Mutations in a minibinder against a histidine kinase

The target was a histidine kinase from Alphaproteobacteria, possibly a single domain of it.

Target sequence: MMKLRVLVIEDEPIIATLLAEVLMELGHVVSGVAATEAEAILAVSRCRPDLMIVDARLRQGSGVAAVSDILKDGFIPHVFVSGDRLTRAALSPDAIVLQKPFQEPDLVRAIARALSAAKLRQPA

Starting binder sequence: MTEKERKKEIIKKALEPGQFNMLELVYAFADAGLDEDLTIEEKQETQKKISENLDPRGLKIALKVMLKFDPEAAGFTEEIIKEAEEFLKKN

The two are predicted to dock like this:
Amino acid sequence: MMKLRVLVIEDEPIIATLLAEVLMELGHVVSGVAATEAEAILAVSRCRPDLMIVDARLRQGSGVAAVSDILKDGFIPHVFVSGDRLTRAALSPDAIVLQKPFQEPDLVRAIARALSAAKLRQPA
Amino acid sequence: MTEKERKKEIIKKALEPGQFNMLELVYAFADAGLDEDLTIEEKQETQKKISENLDPRGLKIALKVMLKFDPEAAGFTEEIIKEAEEFLKKN
């Protein structure tokens, strides 16, 4: 499995810590944890990750909005994480979404889909 | 359903006999340890019951999460922390 630098965008501390530990168990590096839209944008400006795992809804702001702004400066593979189906339905049909609580195989598959989707965007 | 209600449902399911995935059990373990509505004794009892359903890998992740987040809030003594750290070195 390829080792990735992963930015986690999640404002619930237990979930953020759990994601970080699972990602490290999979052999990845967690480059940062951001709890807000502003923190996410700043974290990317300091160190561009290979992948973002993004809670679609944040207490202060929107993970979707944060990703949209980050992508203006270049595409980064990403997986949205959602705690409800209404938030998932509001994302684009091409968005890769992982429902909370998730199983580890689902996370692995979502990461693979995000990386594959990035390769397809390159020919455009 | 609110986030608080969803969290309580996960913990409730983790205490019932049945098949749960490892990540749900790890979340329930950490959340039970930090639940402000529980006494230290209740936190420890709940975490013990959840851990009985974790295989060694799941327990490894659960302990890593708890140690990195806030073990003292869950009532982890220095002895329990030391035992957990020794387990993590072995596994």

All structures and effects on binding reported here were computed, and none was measured.

The first variant changed the binder's leucine 34 to methionine, lysine 68 to methionine and phenylalanine 69 to tryptophan. Leu34 had touched target Ile14, Lys68 had formed a salt bridge with target Glu21, and Phe69 had rested on target Pro13 and Ile14. Predicted affinity fell sharply, and the starting design remained the parent sequence. No reliable binding pose emerged, so contacts could not explain the loss.

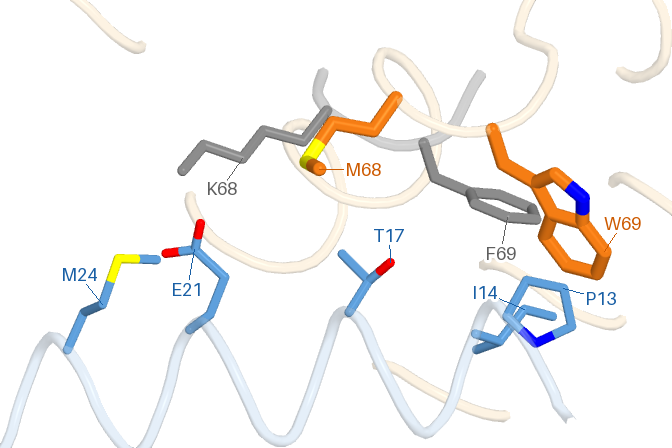
Phenylalanine 69 to tryptophan and lysine 68 to methionine (old side chains gray, new orange), with target Pro13, Ile14 and Glu21 (blue). Here and below, any dashes link polar atoms that lie close in one sampled model; some don't hold up in repeat predictions, and the text doesn't count them.

Phenylalanine 69 to isoleucine, alone, replaced the helix 4 ring lying on target Pro13 and Ile14. This brought a large predicted gain and was carried forward. Ile69 packed against target Ile14 and Thr17, and binder Tyr27 added packing against target Glu12. A smaller, branched side chain probably fitted the target helix better.

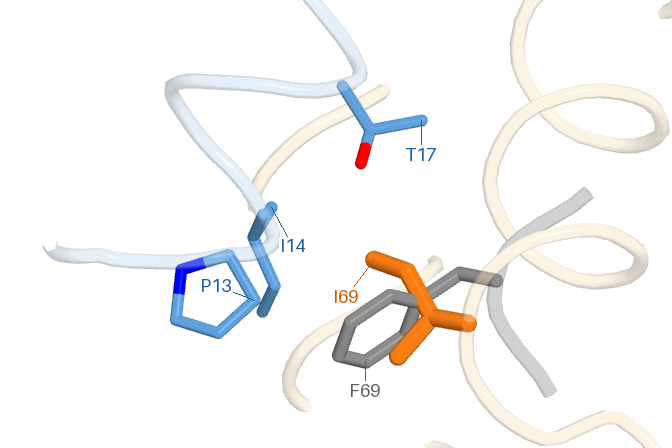
Phenylalanine 69 to isoleucine, with target Pro13, Ile14 and Thr17.

The next variant combined glutamate 3 to aspartate, asparagine 21 to methionine and leucine 23 to asparagine. Glu3 had grazed target Arg59, loop residue Asn21 had touched target Gln103, and Leu23 in helix 2 had contacted target Leu18, Phe102, Gln103 and Glu104. The set was predicted to be very damaging and was dropped. Asp3 made no lasting contact, Met21 added target Pro101, and Asn23 kept only target Leu18. Lost hydrophobic packing at position 23 was a plausible cause, though not isolated.

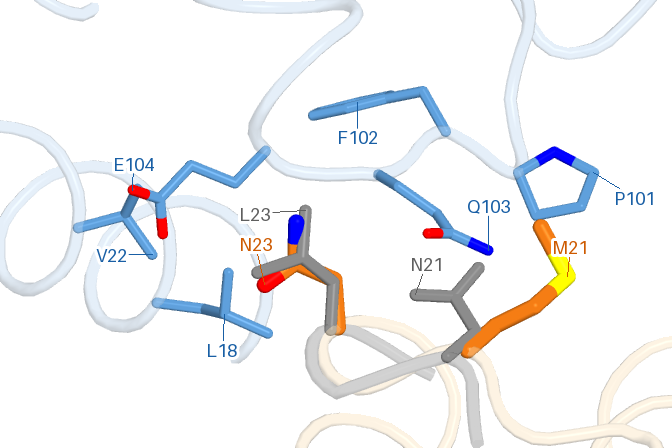
Leucine 23 to asparagine and asparagine 21 to methionine, with target Leu18, Pro101, Phe102 and Gln103.

Lysine 7 to arginine came with tyrosine 27 to leucine and valine 65 to isoleucine. Lys7 had brushed target Glu12, Tyr27 had hydrogen-bonded to it and covered target Ile14 and Ile15, and Val65 had met target Thr17 and Leu18. Predicted affinity fell, and the parent sequence stood. Arg7 had no stable partner, Leu27 reached only target Leu18, and Ile65 added target Ile14 while binder Ile69 lost target Thr17. Leucine may have been too short to replace the ring.

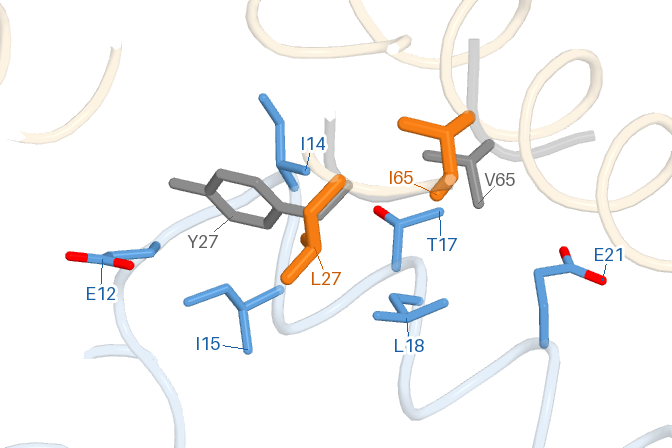
Tyrosine 27 to leucine and valine 65 to isoleucine, with target Glu12, Ile14, Ile15 and Leu18.

Another variant changed aspartate 31 to leucine, leucine 34 to threonine and leucine 88 to isoleucine. In helix 2, Asp31 had skimmed target Ile14 and Leu34 had packed against it, while Leu88 lay outside the interface. The combination was predicted to be advantageous and became the parent sequence. Leu31 and Thr34 touched target Ile14 only lightly, Leu31 also grazed target Glu12, and binder Leu23 lost target Leu18. Packing did not explain the gain, although removing a negative charge near target Glu12 may have helped.

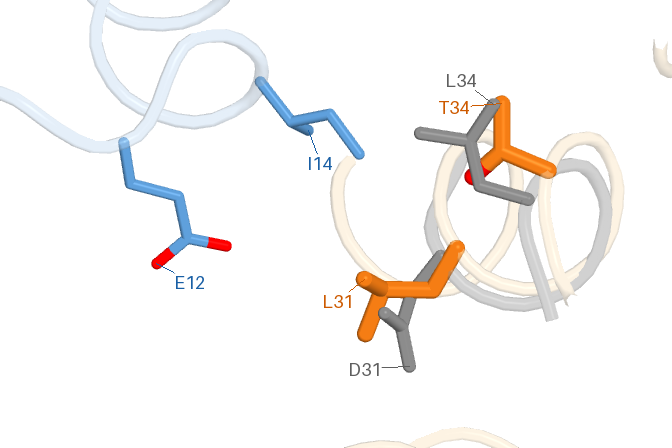
Aspartate 31 to leucine and leucine 34 to threonine, with target Glu12 and Ile14.

Helix 4 then received lysine 60 to glutamine, lysine 64 to methionine and valine 65 to alanine. Both lysines had formed salt bridges with target Glu25, Lys64 also with target Glu21, and Val65 had sat against target Thr17, Leu18 and Glu21. A large predicted loss ruled the variant out. The complex could not be modelled with confidence, perhaps because complementary charges and hydrophobic bulk were removed together.

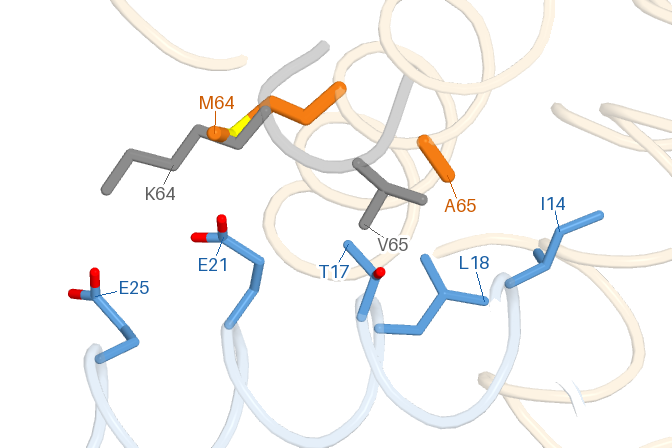
Valine 65 to alanine and lysine 64 to methionine, with target Thr17, Leu18, Glu21 and Glu25.

Alanine 30 to lysine altered a small helix 2 residue resting on target Ile14. The mutation was predicted to be damaging and was not kept. Lys30 touched the same residue, so the cost probably came from placing a long, charged side chain against a hydrophobic one.

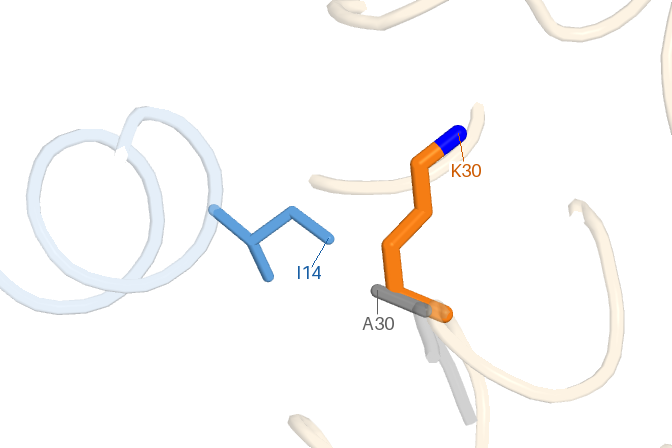
Alanine 30 to lysine, with target Ile14.

Alanine 30 to glycine was combined with threonine 34 to valine and glutamine 47 to methionine. Ala30 had packed against target Ile14, Thr34 had grazed it, and Gln47 in helix 3 had no steady partner on the target. Predicted affinity hardly moved, and the parent sequence was retained. Gly30 and Val34 both made marginal contact with target Ile14, suggesting that the alanine methyl group contributed little.

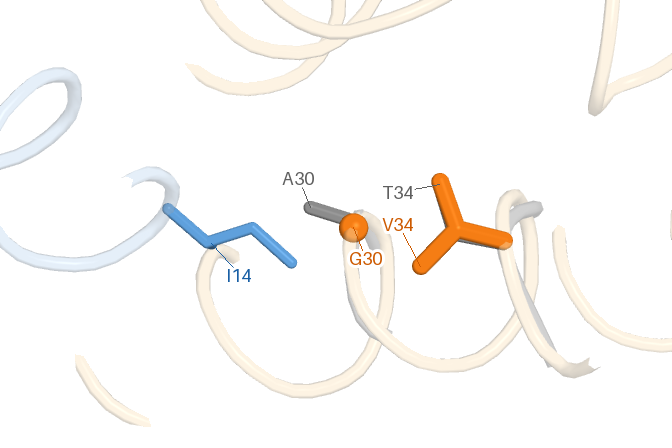
Alanine 30 to glycine and threonine 34 to valine, with target Ile14.

The following variant carried leucine 23 to valine, isoleucine 61 to leucine and valine 65 to glutamate. Leu23 had contacted target Phe102 and Gln103, Ile61 target Glu25, and Val65 target Thr17, Leu18 and Glu21. Predicted affinity fell steeply, and the variant was set aside. The binder shifted, bringing all three new residues onto target Leu18 and pairing the backbones of binder Met22 and target Phe102. Glu65 lay near target Glu21, so repulsion may have compounded the disturbed packing.

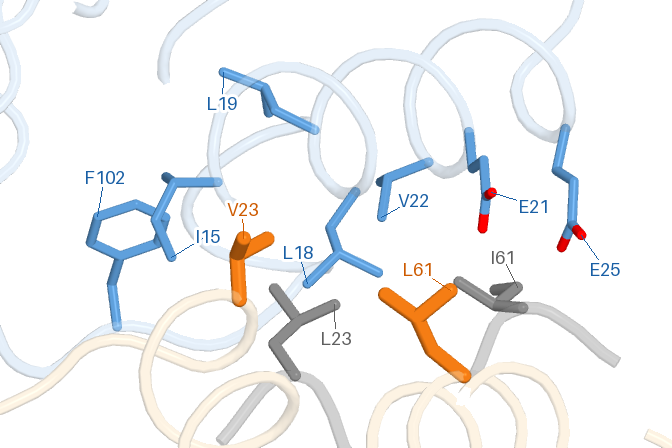
Leucine 23 to valine and isoleucine 61 to leucine, with target Ile15, Leu18, Glu25 and Phe102.

Arginine 6 to tyrosine, lysine 7 to histidine and isoleucine 61 to lysine were tested together. In helix 1, Arg6 had formed a salt bridge with target Glu12 and Lys7 had brushed it, while Ile61 in helix 4 had leaned on target Glu25. The result was a predicted loss, and none was kept. Tyr6 lost the bridge, though His7 hydrogen-bonded to target Glu12. Lys61 touched target Leu18 and paired with target Glu25, but binder Arg57, Lys60 and Lys64 all lost that partner, suggesting that the new charge displaced existing ones.

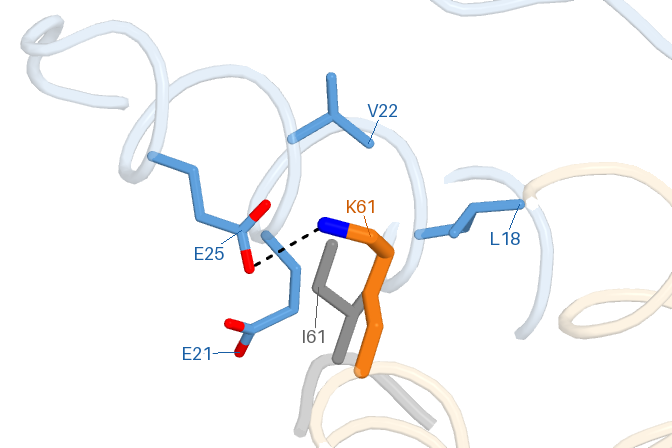
Isoleucine 61 to lysine, with target Leu18 and Glu25.

Arginine 6 to lysine, alone, exchanged the basic group paired with target Glu12. It was predicted to be tolerated, without benefit, and the parent sequence stayed. Lys6 held no persistent contact, and binder Glu3 no longer sat near the like charge of target Glu12. Either the bridge mattered little or the two effects offset each other.

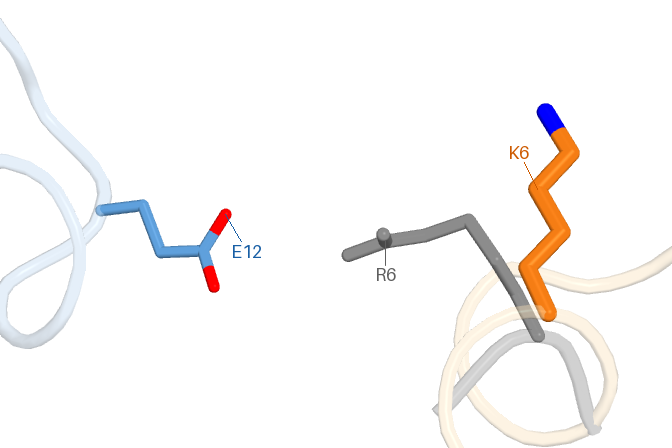
Arginine 6 to lysine, with target Glu12.

Tyrosine 27 to tryptophan was joined by alanine 30 to isoleucine and isoleucine 69 to methionine. All three old residues had touched target Ile14, with Tyr27 also engaging target Glu12 and Ile15, and Ile69 target Pro13 and Thr17. The predicted loss was large, and the variant was discarded. Hydrophobic contacts persisted, but target Glu12 lost its bonds to binder positions 27 and 6. Added bulk may have crowded the space around target Ile14.

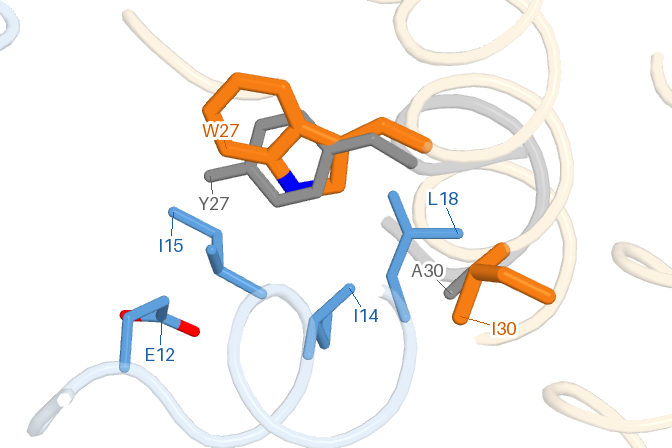
Tyrosine 27 to tryptophan and alanine 30 to isoleucine, with target Glu12, Ile14 and Ile15.

A further variant changed glutamate 24 to tryptophan, tyrosine 27 to methionine and isoleucine 69 to methionine. Glu24 had lain on target Pro101, Tyr27 on target Glu12, Ile14 and Ile15, and Ile69 on target Pro13, Ile14 and Thr17. Predicted affinity fell, leaving the parent sequence in place. Trp24 kept target Pro101, Met27 held only target Ile15, Met69 lost target Thr17, and binder Arg6 lost its salt bridge. Thinner coverage of the target helix may have contributed.

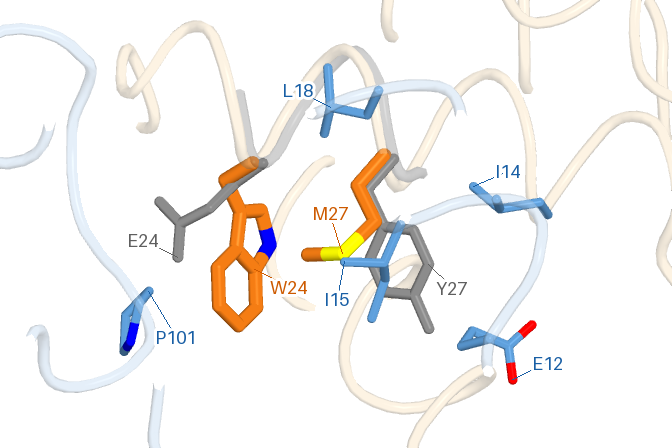
Tyrosine 27 to methionine and glutamate 24 to tryptophan, with target Glu12, Ile14, Ile15 and Pro101.

Alanine 30 to glycine, now by itself, removed the methyl group facing target Ile14. Predicted affinity was essentially unchanged, and alanine was retained. Gly30 scarcely reached target Ile14, and binder Lys64 lost its bridge to target Glu25. Neither contact appeared indispensable.

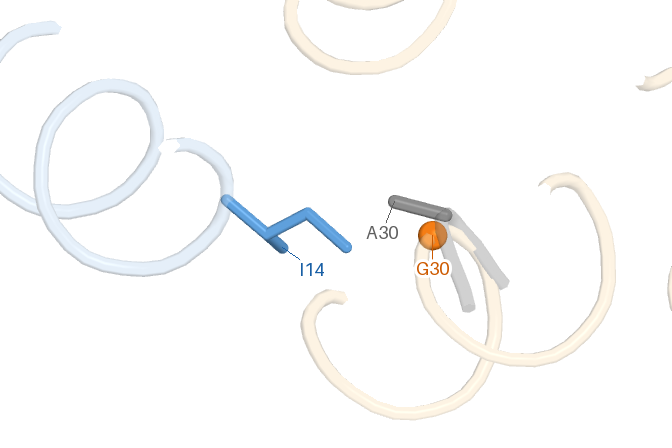
Alanine 30 to glycine, with target Ile14.

Tyrosine 27 to methionine was also tested alone, replacing the side chain that hydrogen-bonded to target Glu12 and covered target Ile14 and Ile15. It was predicted to be tolerated but no better, and was not adopted. Met27 lost the hydrogen bond, kept both isoleucines and added target Leu18. Hydrophobic coverage could apparently stand in for the polar bond, and this mutation alone did not account for the earlier loss in combination.

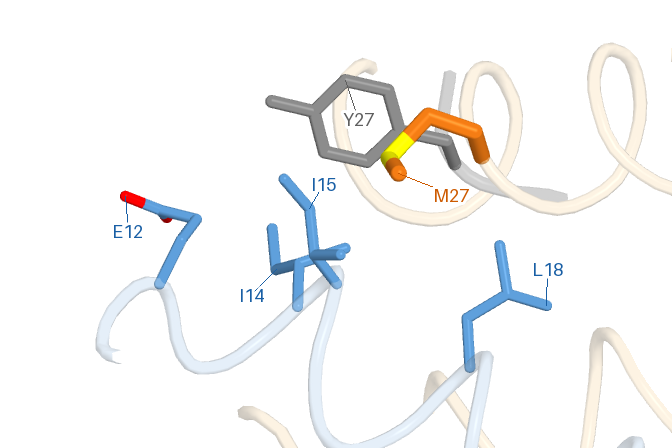
Tyrosine 27 to methionine, with target Glu12, Ile14, Ile15 and Leu18.

Phenylalanine 20 to aspartate came with glutamate 24 to arginine and alanine 30 to valine. Phe20, in a loop, had made no lasting target contact, Glu24 had touched target Pro101, and Ala30 target Ile14. Predicted affinity rose, and this variant became the parent sequence. Arg24 and Val30 kept the same partners, Asp20 stayed unengaged, and binder Ile69 lost target Thr17. Valine may have fitted more snugly, or arginine may have suited the acidic target face, but the contacts did not single out a cause.

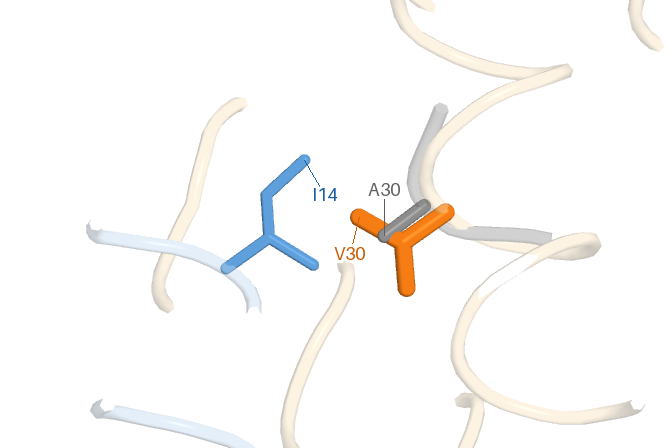
Alanine 30 to valine, with target Ile14.

Next came tyrosine 27 to lysine, threonine 34 to leucine and lysine 60 to histidine. Tyr27 had engaged target Glu12, Ile14 and Ile15, Thr34 had grazed target Ile14, and Lys60 had paired with target Glu25. The set was predicted to be strongly damaging and was rejected. Lys27 kept both isoleucines and formed a salt bridge with target Glu12, while binder Arg6 lost its own. Leu34 and His60 only brushed their partners. A charge beside the hydrophobic patch and the missing bridge at position 60 were both plausible costs.

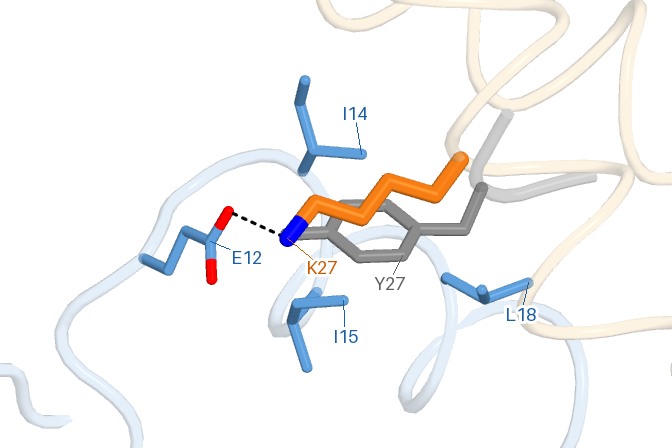
Tyrosine 27 to lysine, with target Glu12, Ile14 and Ile15.

Asparagine 21 to glutamate was combined with methionine 22 to tyrosine and isoleucine 69 to methionine. Asn21 had hydrogen-bonded to the backbone of target Phe102 and touched target Gln103, Met22 had skimmed target Glu104, and Ile69 had covered target Pro13 and Ile14. A predicted loss followed, and the parent sequence stood. Tyr22 gained a hydrogen bond to target Glu104 and Met69 added target Thr17, but Glu21 of the binder lacked the backbone bond. That may have outweighed the additions, although Met69, present only in losing variants, was never tested alone.

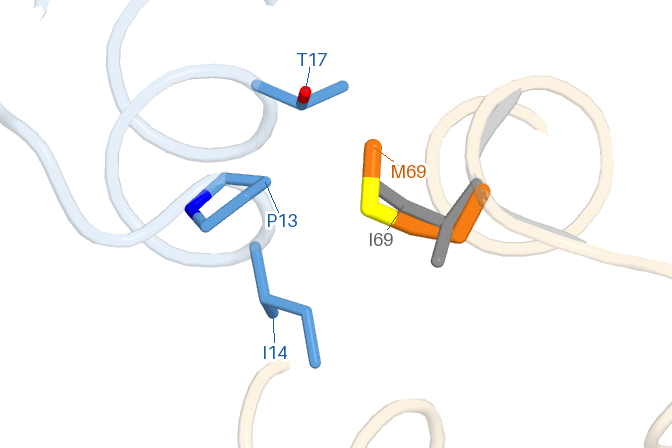
Isoleucine 69 to methionine, with target Pro13, Ile14 and Thr17.

Arginine 6 to proline accompanied leucine 31 to asparagine and lysine 64 to arginine. Arg6 had paired with target Glu12, Leu31 had grazed target Glu12 and Ile14, and Lys64 had bridged target Glu21 and Glu25. Predicted affinity stayed about level, and the mutations were not carried forward. Pro6 made no stable contact, Asn31 brushed target Ile14, and Arg64 kept the bridge to target Glu25 but only packed against target Glu21. Binder Lys4 took over the pairing with target Glu12, possibly compensating.

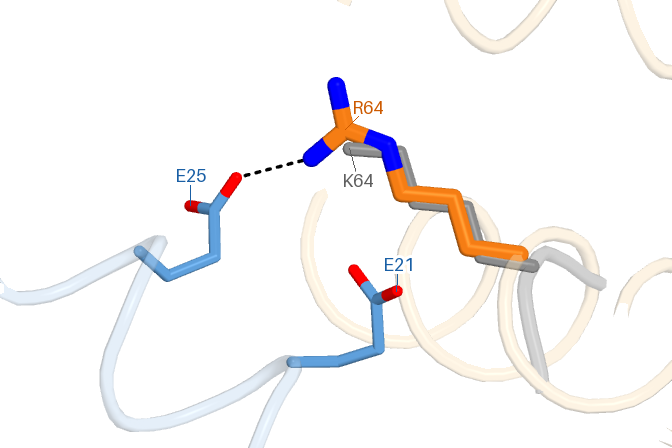
Lysine 64 to arginine, with target Glu21 and Glu25.

The best design overall combined phenylalanine 20 to aspartate, glutamate 24 to arginine, alanine 30 to valine, aspartate 31 to leucine, leucine 34 to threonine, phenylalanine 69 to isoleucine and leucine 88 to isoleucine. It showed a large predicted gain over the start, with a confidently modelled interface.

Final binder sequence: MTEKERKKEIIKKALEPGQDNMLRLVYAFVLAGTDEDLTIEEKQETQKKISENLDPRGLKIALKVMLKIDPEAAGFTEEIIKEAEEFIKKN

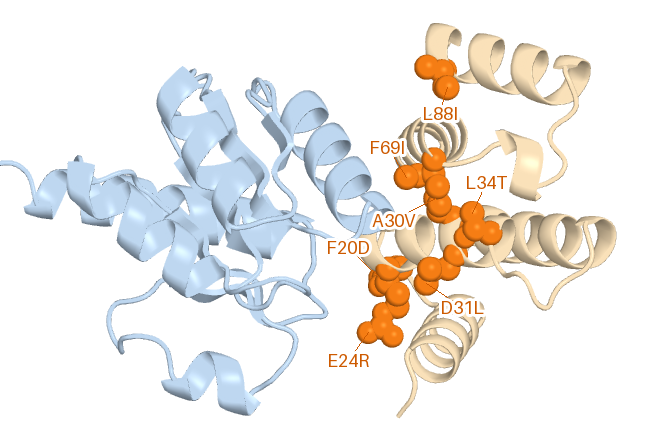
The final complex, with the target pale blue, the binder pale orange and side chains that differ from the start as orange spheres.

Taken together, the predictions favored moderately sized hydrophobic side chains over target Pro13, Ile14, Ile15 and Leu18. The clearest preference was isoleucine over phenylalanine at binder position 69. Position 27 accepted tyrosine or methionine, and position 30 suited a small, uncharged residue, with valine in the best design. Binder Leu23, Ile61 and Val65 appeared to supply important packing, and Asn21 a hydrogen bond to the target backbone, although these were changed only in combinations.

Around that core, the predictions favored basic residues at binder positions 57, 60, 64 and 68, facing target Glu21, Glu25 and Glu104, while the salt bridge from binder Arg6 was dispensable. They disfavored lysine at position 30 and, on the weaker evidence of combined mutations, charges at 27, 61 or 65, a smaller or polar residue at 23, tryptophan beside target Ile14, and removal of the positive charges along helix 4.